# A helical minibinder on a Pseudomonas DUF2513 domain-containing protein

The surface this binder covered on its target, a DUF2513 domain-containing protein from Pseudomonas, was a hydrophobic patch between helices, bordered by acidic side chains, loops and strand residues. All structures and outcomes here are model predictions, and experiments might show different effects on binding.

Target sequence: MKRDNKLVFDVLAFIESTDTTYGPTLSEVLQAICSQRGVREGGDAEEVLIDRIIYHLDILETGNLVTQSADDMCDNDPEQIYYQLTWTGHDQLDALRMAGGFR

Starting binder, 90 residues: MSERERRRRRVRKIIKRVLLELFIIARKARRAIREARGERERERLRREYEALIAAALREFERVLPEYAANPEAIIEAVRRRAARIMRSFQ

At the start, binder helix 1 laid L20 and F23 over the target's L30, I50 and I54. Around them, binder K16, R27 and K28 formed salt bridges with target D58, E46 and E47, respectively, while helix 3 reached the target loop carrying D77 and E79. Each round mutated the best design so far and was compared with it, and mutations were carried forward only where stated.

## Helix 2 and the middle of helix 1

In round 1, L52R left predicted binding about the same. Neither leucine nor arginine at this helix 2 position made lasting contact with the target, which probably explains why such a different side chain mattered so little.

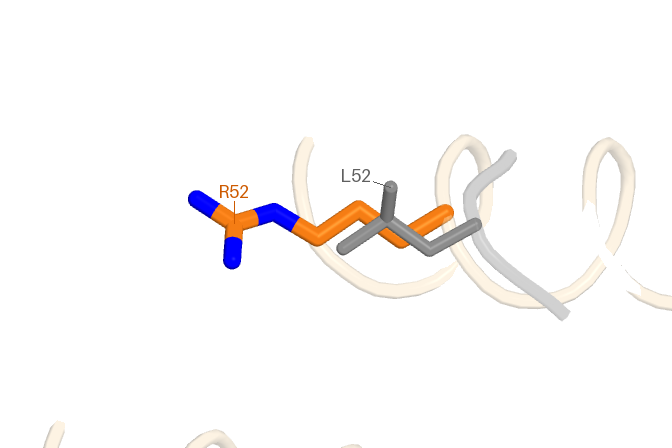
Binder mutation L52R, with no target residue close enough to draw; close-ups show the old side chain in gray, the new in orange and target residues in blue. Dashes in these pictures mark polar contacts in a single prediction; the text follows the consensus of the predictions, so the two can differ.

Round 2 combined L20P with K28I and was predicted to bind far more weakly. Binder L20 had rested on target I54, while K28 had met target G42 and paired with E47. The variant could not be placed reliably. Proline disrupts helical hydrogen bonding and isoleucine cannot form a salt bridge, so either mutation could have been responsible.

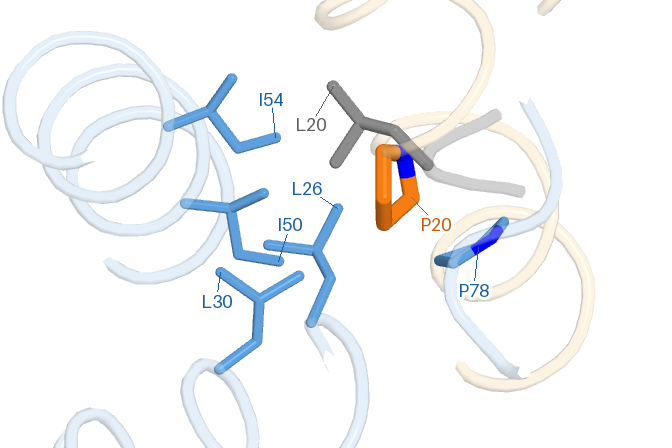
Binder mutation L20P, with target L26, L30, I50, I54 and P78.

L20P and F23K, in round 3, scored far below the best design so far. Binder F23 had covered target S27, L30 and I50, beside the L20 contact, and no dependable binding arrangement remained. Lysine would bring a charge to a largely nonpolar patch, but its effect could not be separated from the proline's.

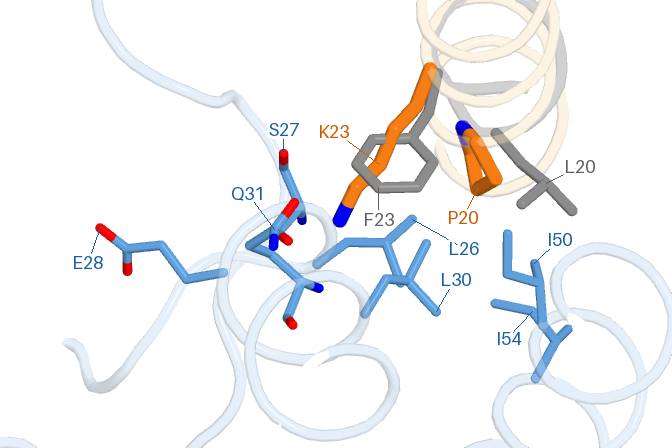
Binder mutations F23K and L20P overlaid on the earlier pose, with target residues including S27, L30, I50 and I54.

With R27A and R34K in round 4, predicted binding was much weaker. Binder R27 had hydrogen-bonded to target Q31, lain against E41 and paired with E46, while binder R34 had paired with target E41. The new complex was too uncertain to read. Alanine offers neither arginine's reach nor its charge, making R27A the likelier cause, though it was not tested alone.

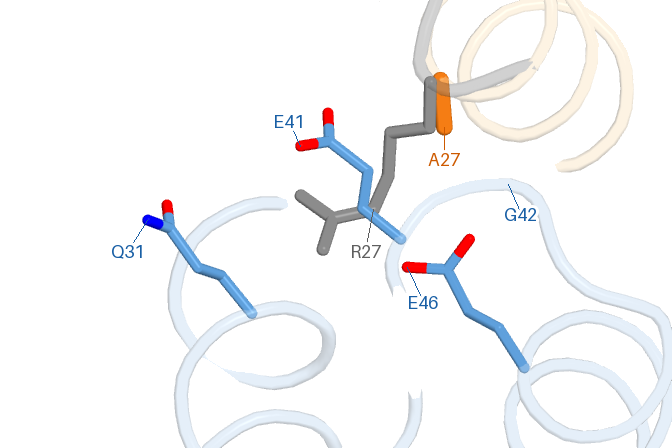
Binder mutation R27A, with target Q31, E41, G42 and E46.

## Helix 3 and the hydrophobic patch

Round 5 introduced V78A, which was predicted to bind more tightly and was carried forward. Neither side chain touched the target consistently, so direct contacts did not explain the gain. The smaller alanine, which favors helices more than valine does, may have helped helix 3 settle.

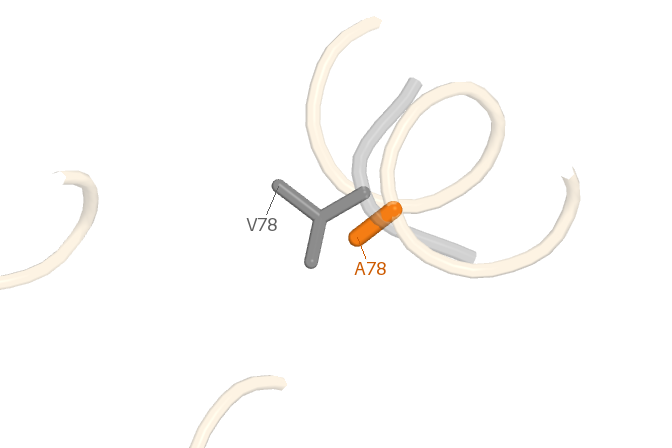
Binder mutation V78A, with no target residue near enough to show.

F23I, in round 6, ranked far worse. Where phenylalanine had spanned target S27, L30 and I50, isoleucine left the binder without a reliable placement. Because this mutation came alone, it suggested that hydrophobicity was not enough here: the patch seemed to need the breadth and reach of the aromatic ring.

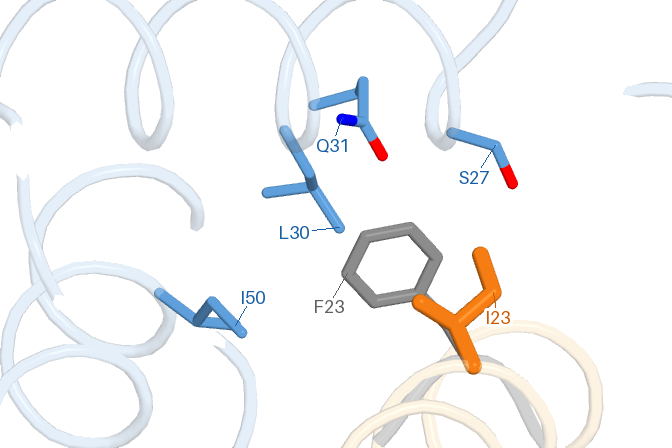
Binder mutation F23I overlaid on the earlier pose, with target S27, L30, Q31 and I50.

## The flanking loops and the edges of the site

In round 7, R31F greatly underperformed in silico. Binder R31 had lain along target R40, E41 and G42, with its positive charge close to that of R40. Phenylalanine removed that charge, yet no trustworthy complex emerged. Its rigid ring may have fitted this loop less readily than a flexible chain.

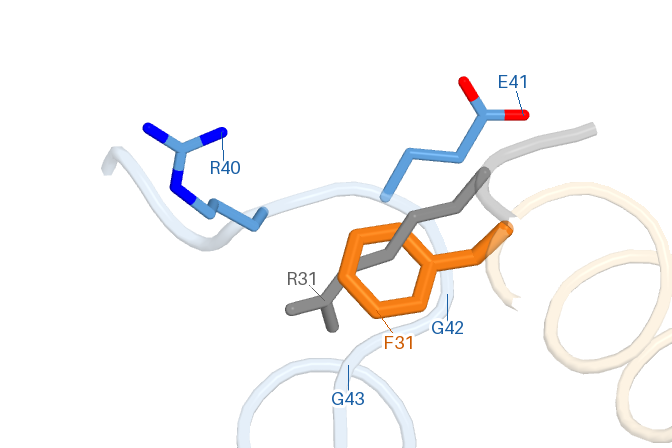
Binder mutation R31F, with target R40, E41, G42 and G43.

Round 8 paired R8E with R80S, and predicted binding was far weaker. Binder R8 had grazed target D71, whereas E8 made no lasting contact, nor did binder position 80 before or after. Elsewhere, binder L19 lost target I81. These small changes hardly explained the drop, although reducing the binder's positive charge may have lessened its attraction to an acidic surface.

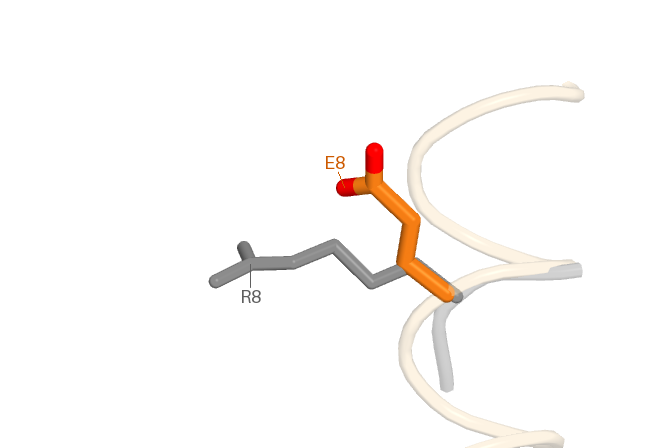
Binder mutation R8E, with the old binder overlaid on the new pose and no target residue close enough to draw.

R81N, in round 9, scored below the best design so far. In that design, binder R81 formed a salt bridge with target D77; asparagine instead leaned on D77 and hydrogen-bonded to the backbone of target N76. The binder shifted, bringing its I15 and L19 onto target N76 and its K16 onto I54. Binder L19 and L20 lost target I81 and I54, respectively, and that hydrophobic packing may have been worth more than its replacements.

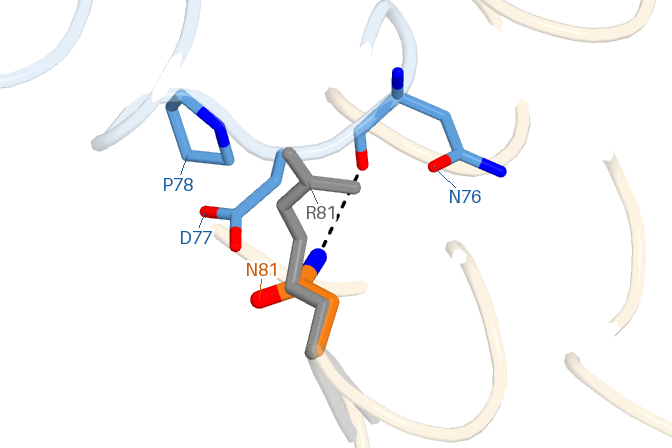
Binder mutation R81N, with the old binder overlaid on the new pose beside target N76, D77 and P78.

Round 10 brought R8K and R31L, which together ranked better and were both kept. Binder K8 brushed target D72 instead of D71. Binder L31 stayed against target R40 and G42 without placing a like charge there. Binder R12 also gained contact with target I81, while R34 lost its salt bridge to target E41. Leucine plausibly relieved repulsion while fitting where phenylalanine had not, but neither mutation could be credited separately.

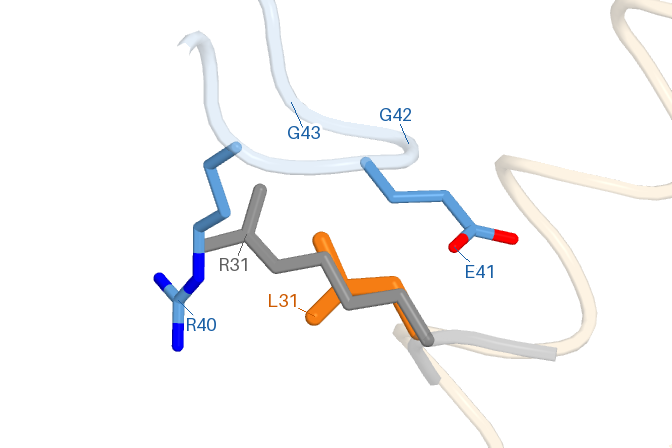
Binder mutation R31L, with target R40, E41, G42 and G43.

## The target's E79 loop and the central helix face

In round 11, A78K was predicted to bind far more weakly. Binder A78 had by now come into light contact with target E79, and lysine instead formed a salt bridge with D77. The binder moved: its I24 and K28 gained target E47 and G42, but its R12 and I15 left target I81 and its I74 left E79. The new salt bridge apparently came at the expense of a better overall fit.

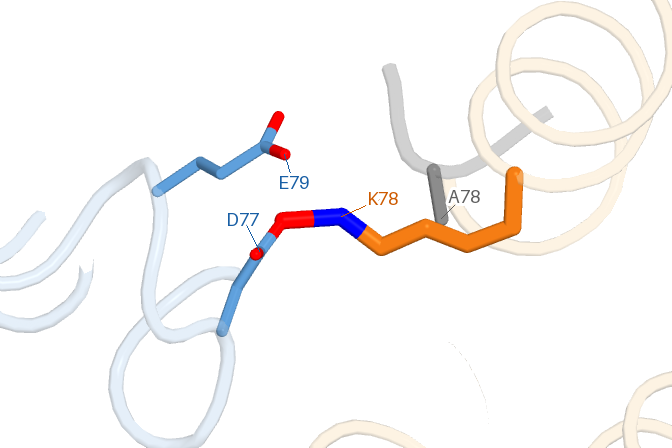
Binder mutation A78K, with target D77 and E79.

F23M with I74Y, in round 12, ranked much worse. Binder F23 had touched target S27, L30, Q31 and I50, of which methionine kept only L30. Binder position 74 moved from target E79 to M73. In the shifted complex, binder L19 gained target P78, while binder A77 lost it and R12 and I15 lost target I81. Poorer coverage of the patch was a plausible cause, as was displacement by the bulky tyrosine.

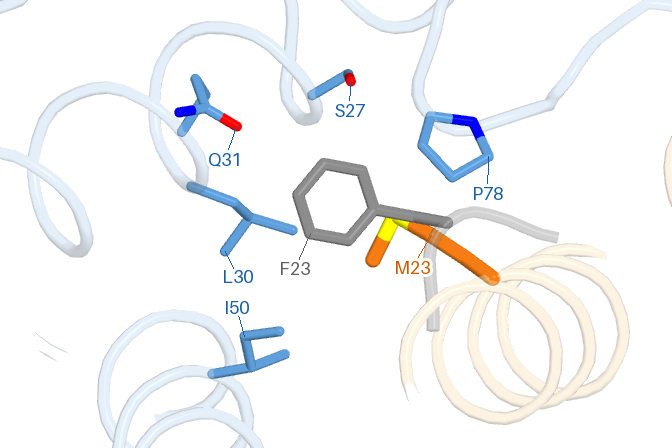
Binder mutation F23M, with target S27, L30, Q31, I50 and P78.

Round 13 tested E35I and A77I, which scored far below the best design so far. Binder E35 had paired with target R40, and binder A77 had nestled against target P78 and E79. The variant's position was uncertain. Losing the charge pair, crowding the loop with a branched side chain, or both could have unsettled it.

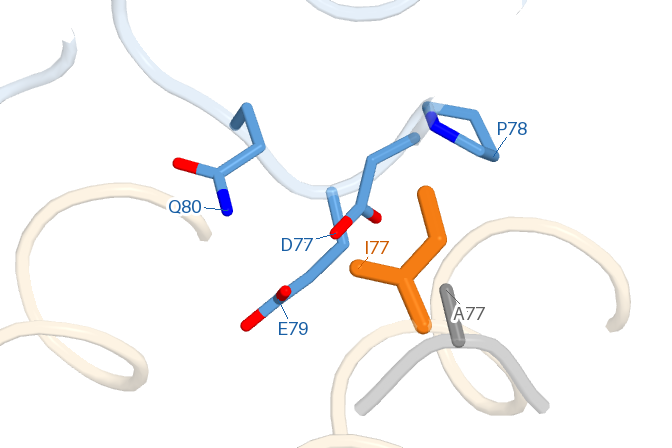
Binder mutation A77I overlaid on the earlier pose, with target D77, P78, E79 and Q80.

For L19V and R27H in round 14, predicted binding was much weaker. Binder L19 had reached target E79, Q80 and I81, and binder R27 had lain against target E41 and paired with E46. No reliable arrangement replaced these contacts. Both new side chains are shorter, and histidine is mostly uncharged at neutral pH, so lost reach and lost charge may each have contributed.

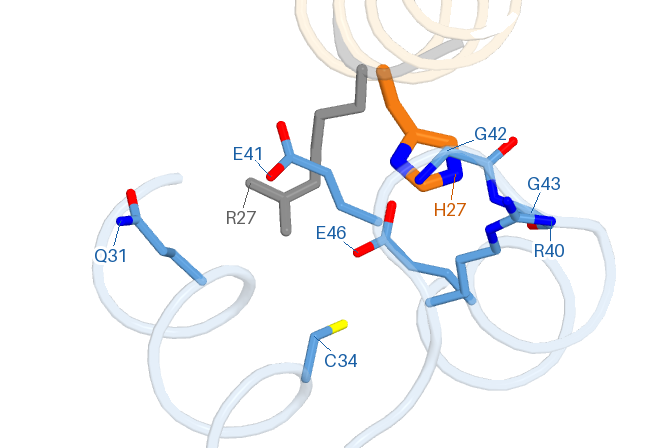
Binder mutation R27H overlaid on the earlier pose, with target residues including Q31, C34, E41 and E46.

In round 15, R9K and L20V outperformed the best design so far in silico, and both were carried forward. Binder position 9 had no persistent target contact in either form, and V20 kept leucine's contact with target I54. Nearby, binder L19, I24 and K28 gained target L26, E47 and G42, respectively. A smaller hydrophobic residue may have let helix 1 sit more snugly, although a contribution from R9K could not be excluded.

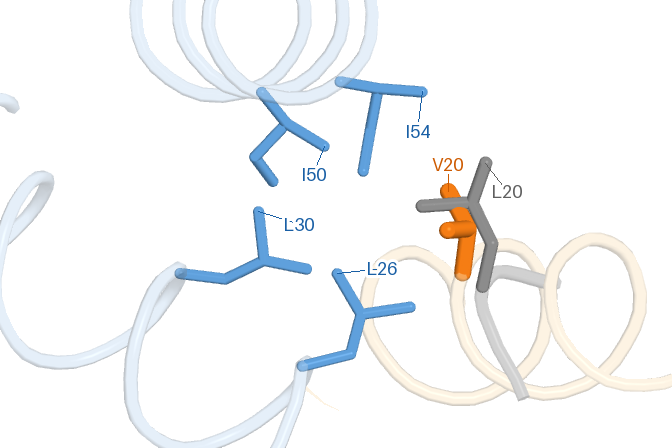
Binder mutation L20V, with target L26, L30, I50 and I54.

## The target's strands and acidic rim

R12M, in round 16, ranked about the same and was not retained. Binder R12 had paired with target D71 and touched I81; methionine kept I81 and lay along target Q68, S69 and A70. Binder K16 gained hydrogen bonds to target Q68 and Y83 and contact with I81, while binder L19 and I74 lost target L26 and P78. The gains and losses appeared to cancel.

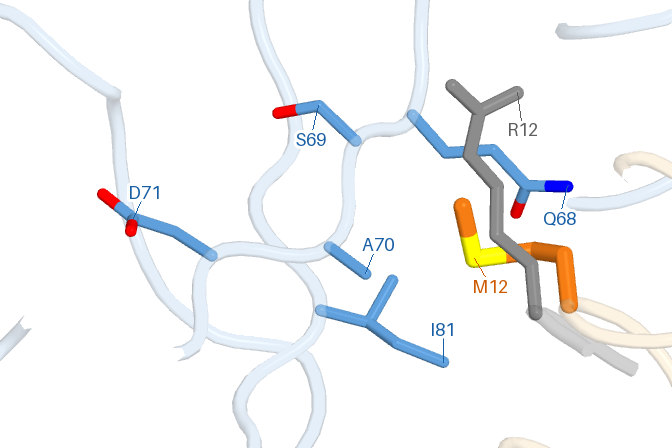
Binder mutation R12M, with target Q68, S69, A70, D71 and I81.

Round 17 combined K8P with A77R and was predicted to bind more weakly. Proline gave up binder K8's contact with target D71, and R77 lay on target D72 and Q80 where alanine had met P78 and E79. Binder I74 also lost target P78 and E79, and binder L19 lost L26. Arginine may have disturbed the fit to the loop, or proline may have distorted helix 1.

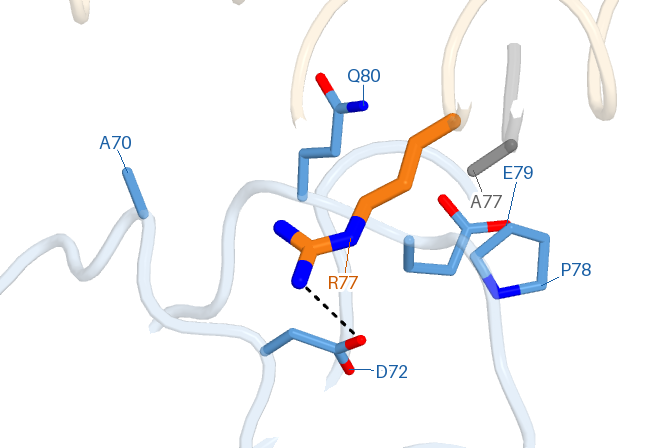
Binder mutation A77R, with target A70, D72, P78, E79 and Q80.

L19F and R27I, in round 18, underperformed by a wide margin in silico. Binder L19 had fitted against target L26, E79 and Q80, while binder R27 had hydrogen-bonded to target Q31 and paired with E46. The variant could not be positioned with confidence. Isoleucine's side chain can make neither polar interaction, and phenylalanine may have been too bulky for its site.

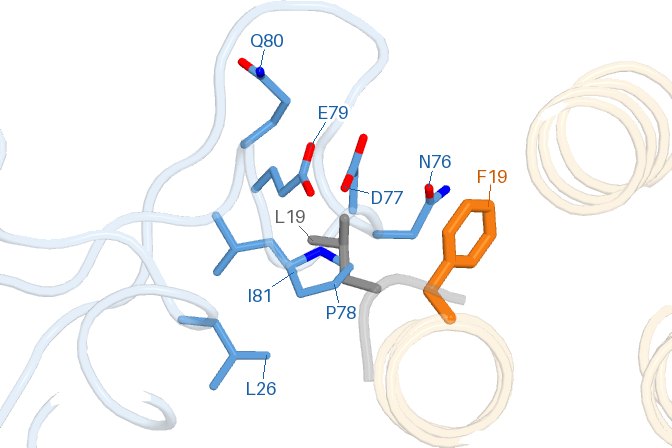
Binder mutation L19F, with target residues including L26, P78, E79, Q80 and I81.

In round 19, R81T left predicted binding essentially unchanged and was not kept. Binder R81's salt bridge, now with target E79, became a glancing contact. Binder K16 gained target I81, and binder R34 approached the like-charged target R40. That salt bridge therefore seemed dispensable, suggesting that the earlier setback with R81N owed more to the binder's shift than to lost charge.

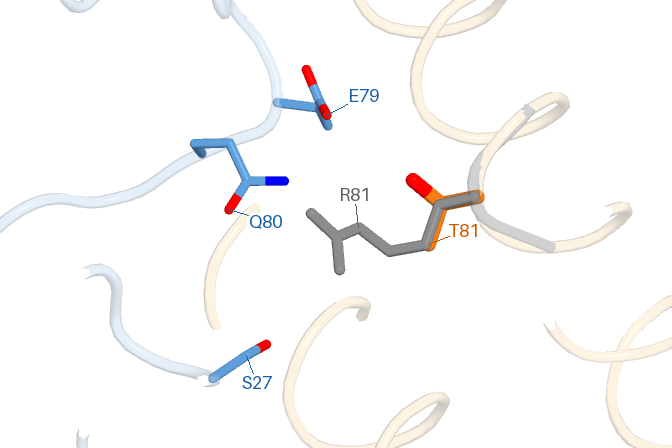
Binder mutation R81T, with target S27, E79 and Q80.

## The interface as a whole

The best design overall came from round 15 and carried R8K, R9K, L20V, R31L and V78A. It ranked far better than the starting binder, and its interface was predicted with confidence.

Final binder sequence: MSERERRKKRVRKIIKRVLVELFIIARKARLAIREARGERERERLRREYEALIAAALREFERVLPEYAANPEAIIEAARRRAARIMRSFQ

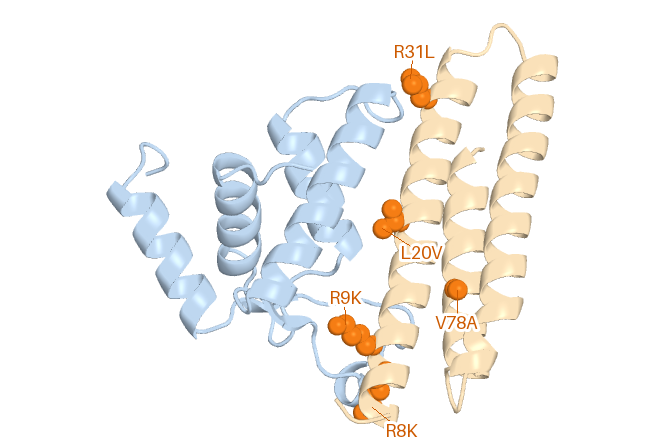
The whole final complex, with the target in pale blue, the binder in pale orange and side chains that differ from the start as orange spheres.

The predictions favored a binder helix with a hydrophobic center and charged borders. The clearest preference was for aromatic F23 over target L30 and I50. Beside it, the best design used aliphatic side chains: V20 on target I54, I24 on I50, L19 on L26 and I15 on I81. Its basic R12, K16, R27, K28 and R30 paired with target D71, D58, E46, E47 and E41, respectively. Every replacement of R27 ranked far worse, though always alongside another mutation. Near target R40, the favored binder offered neutral L31 and acidic E35.

On helix 3, the predictions favored I74 and a small A77 against target P78 and E79, with alanine also at binder position 78. Binder positions 12, 52 and 81 tolerated some change. Single mutations argued against isoleucine at binder position 23, phenylalanine at 31, lysine at 78 and asparagine at 81. Paired mutations argued, less conclusively, against proline in helix 1, bulky residues at 74 or 77, and reversing the positive charge at position 8.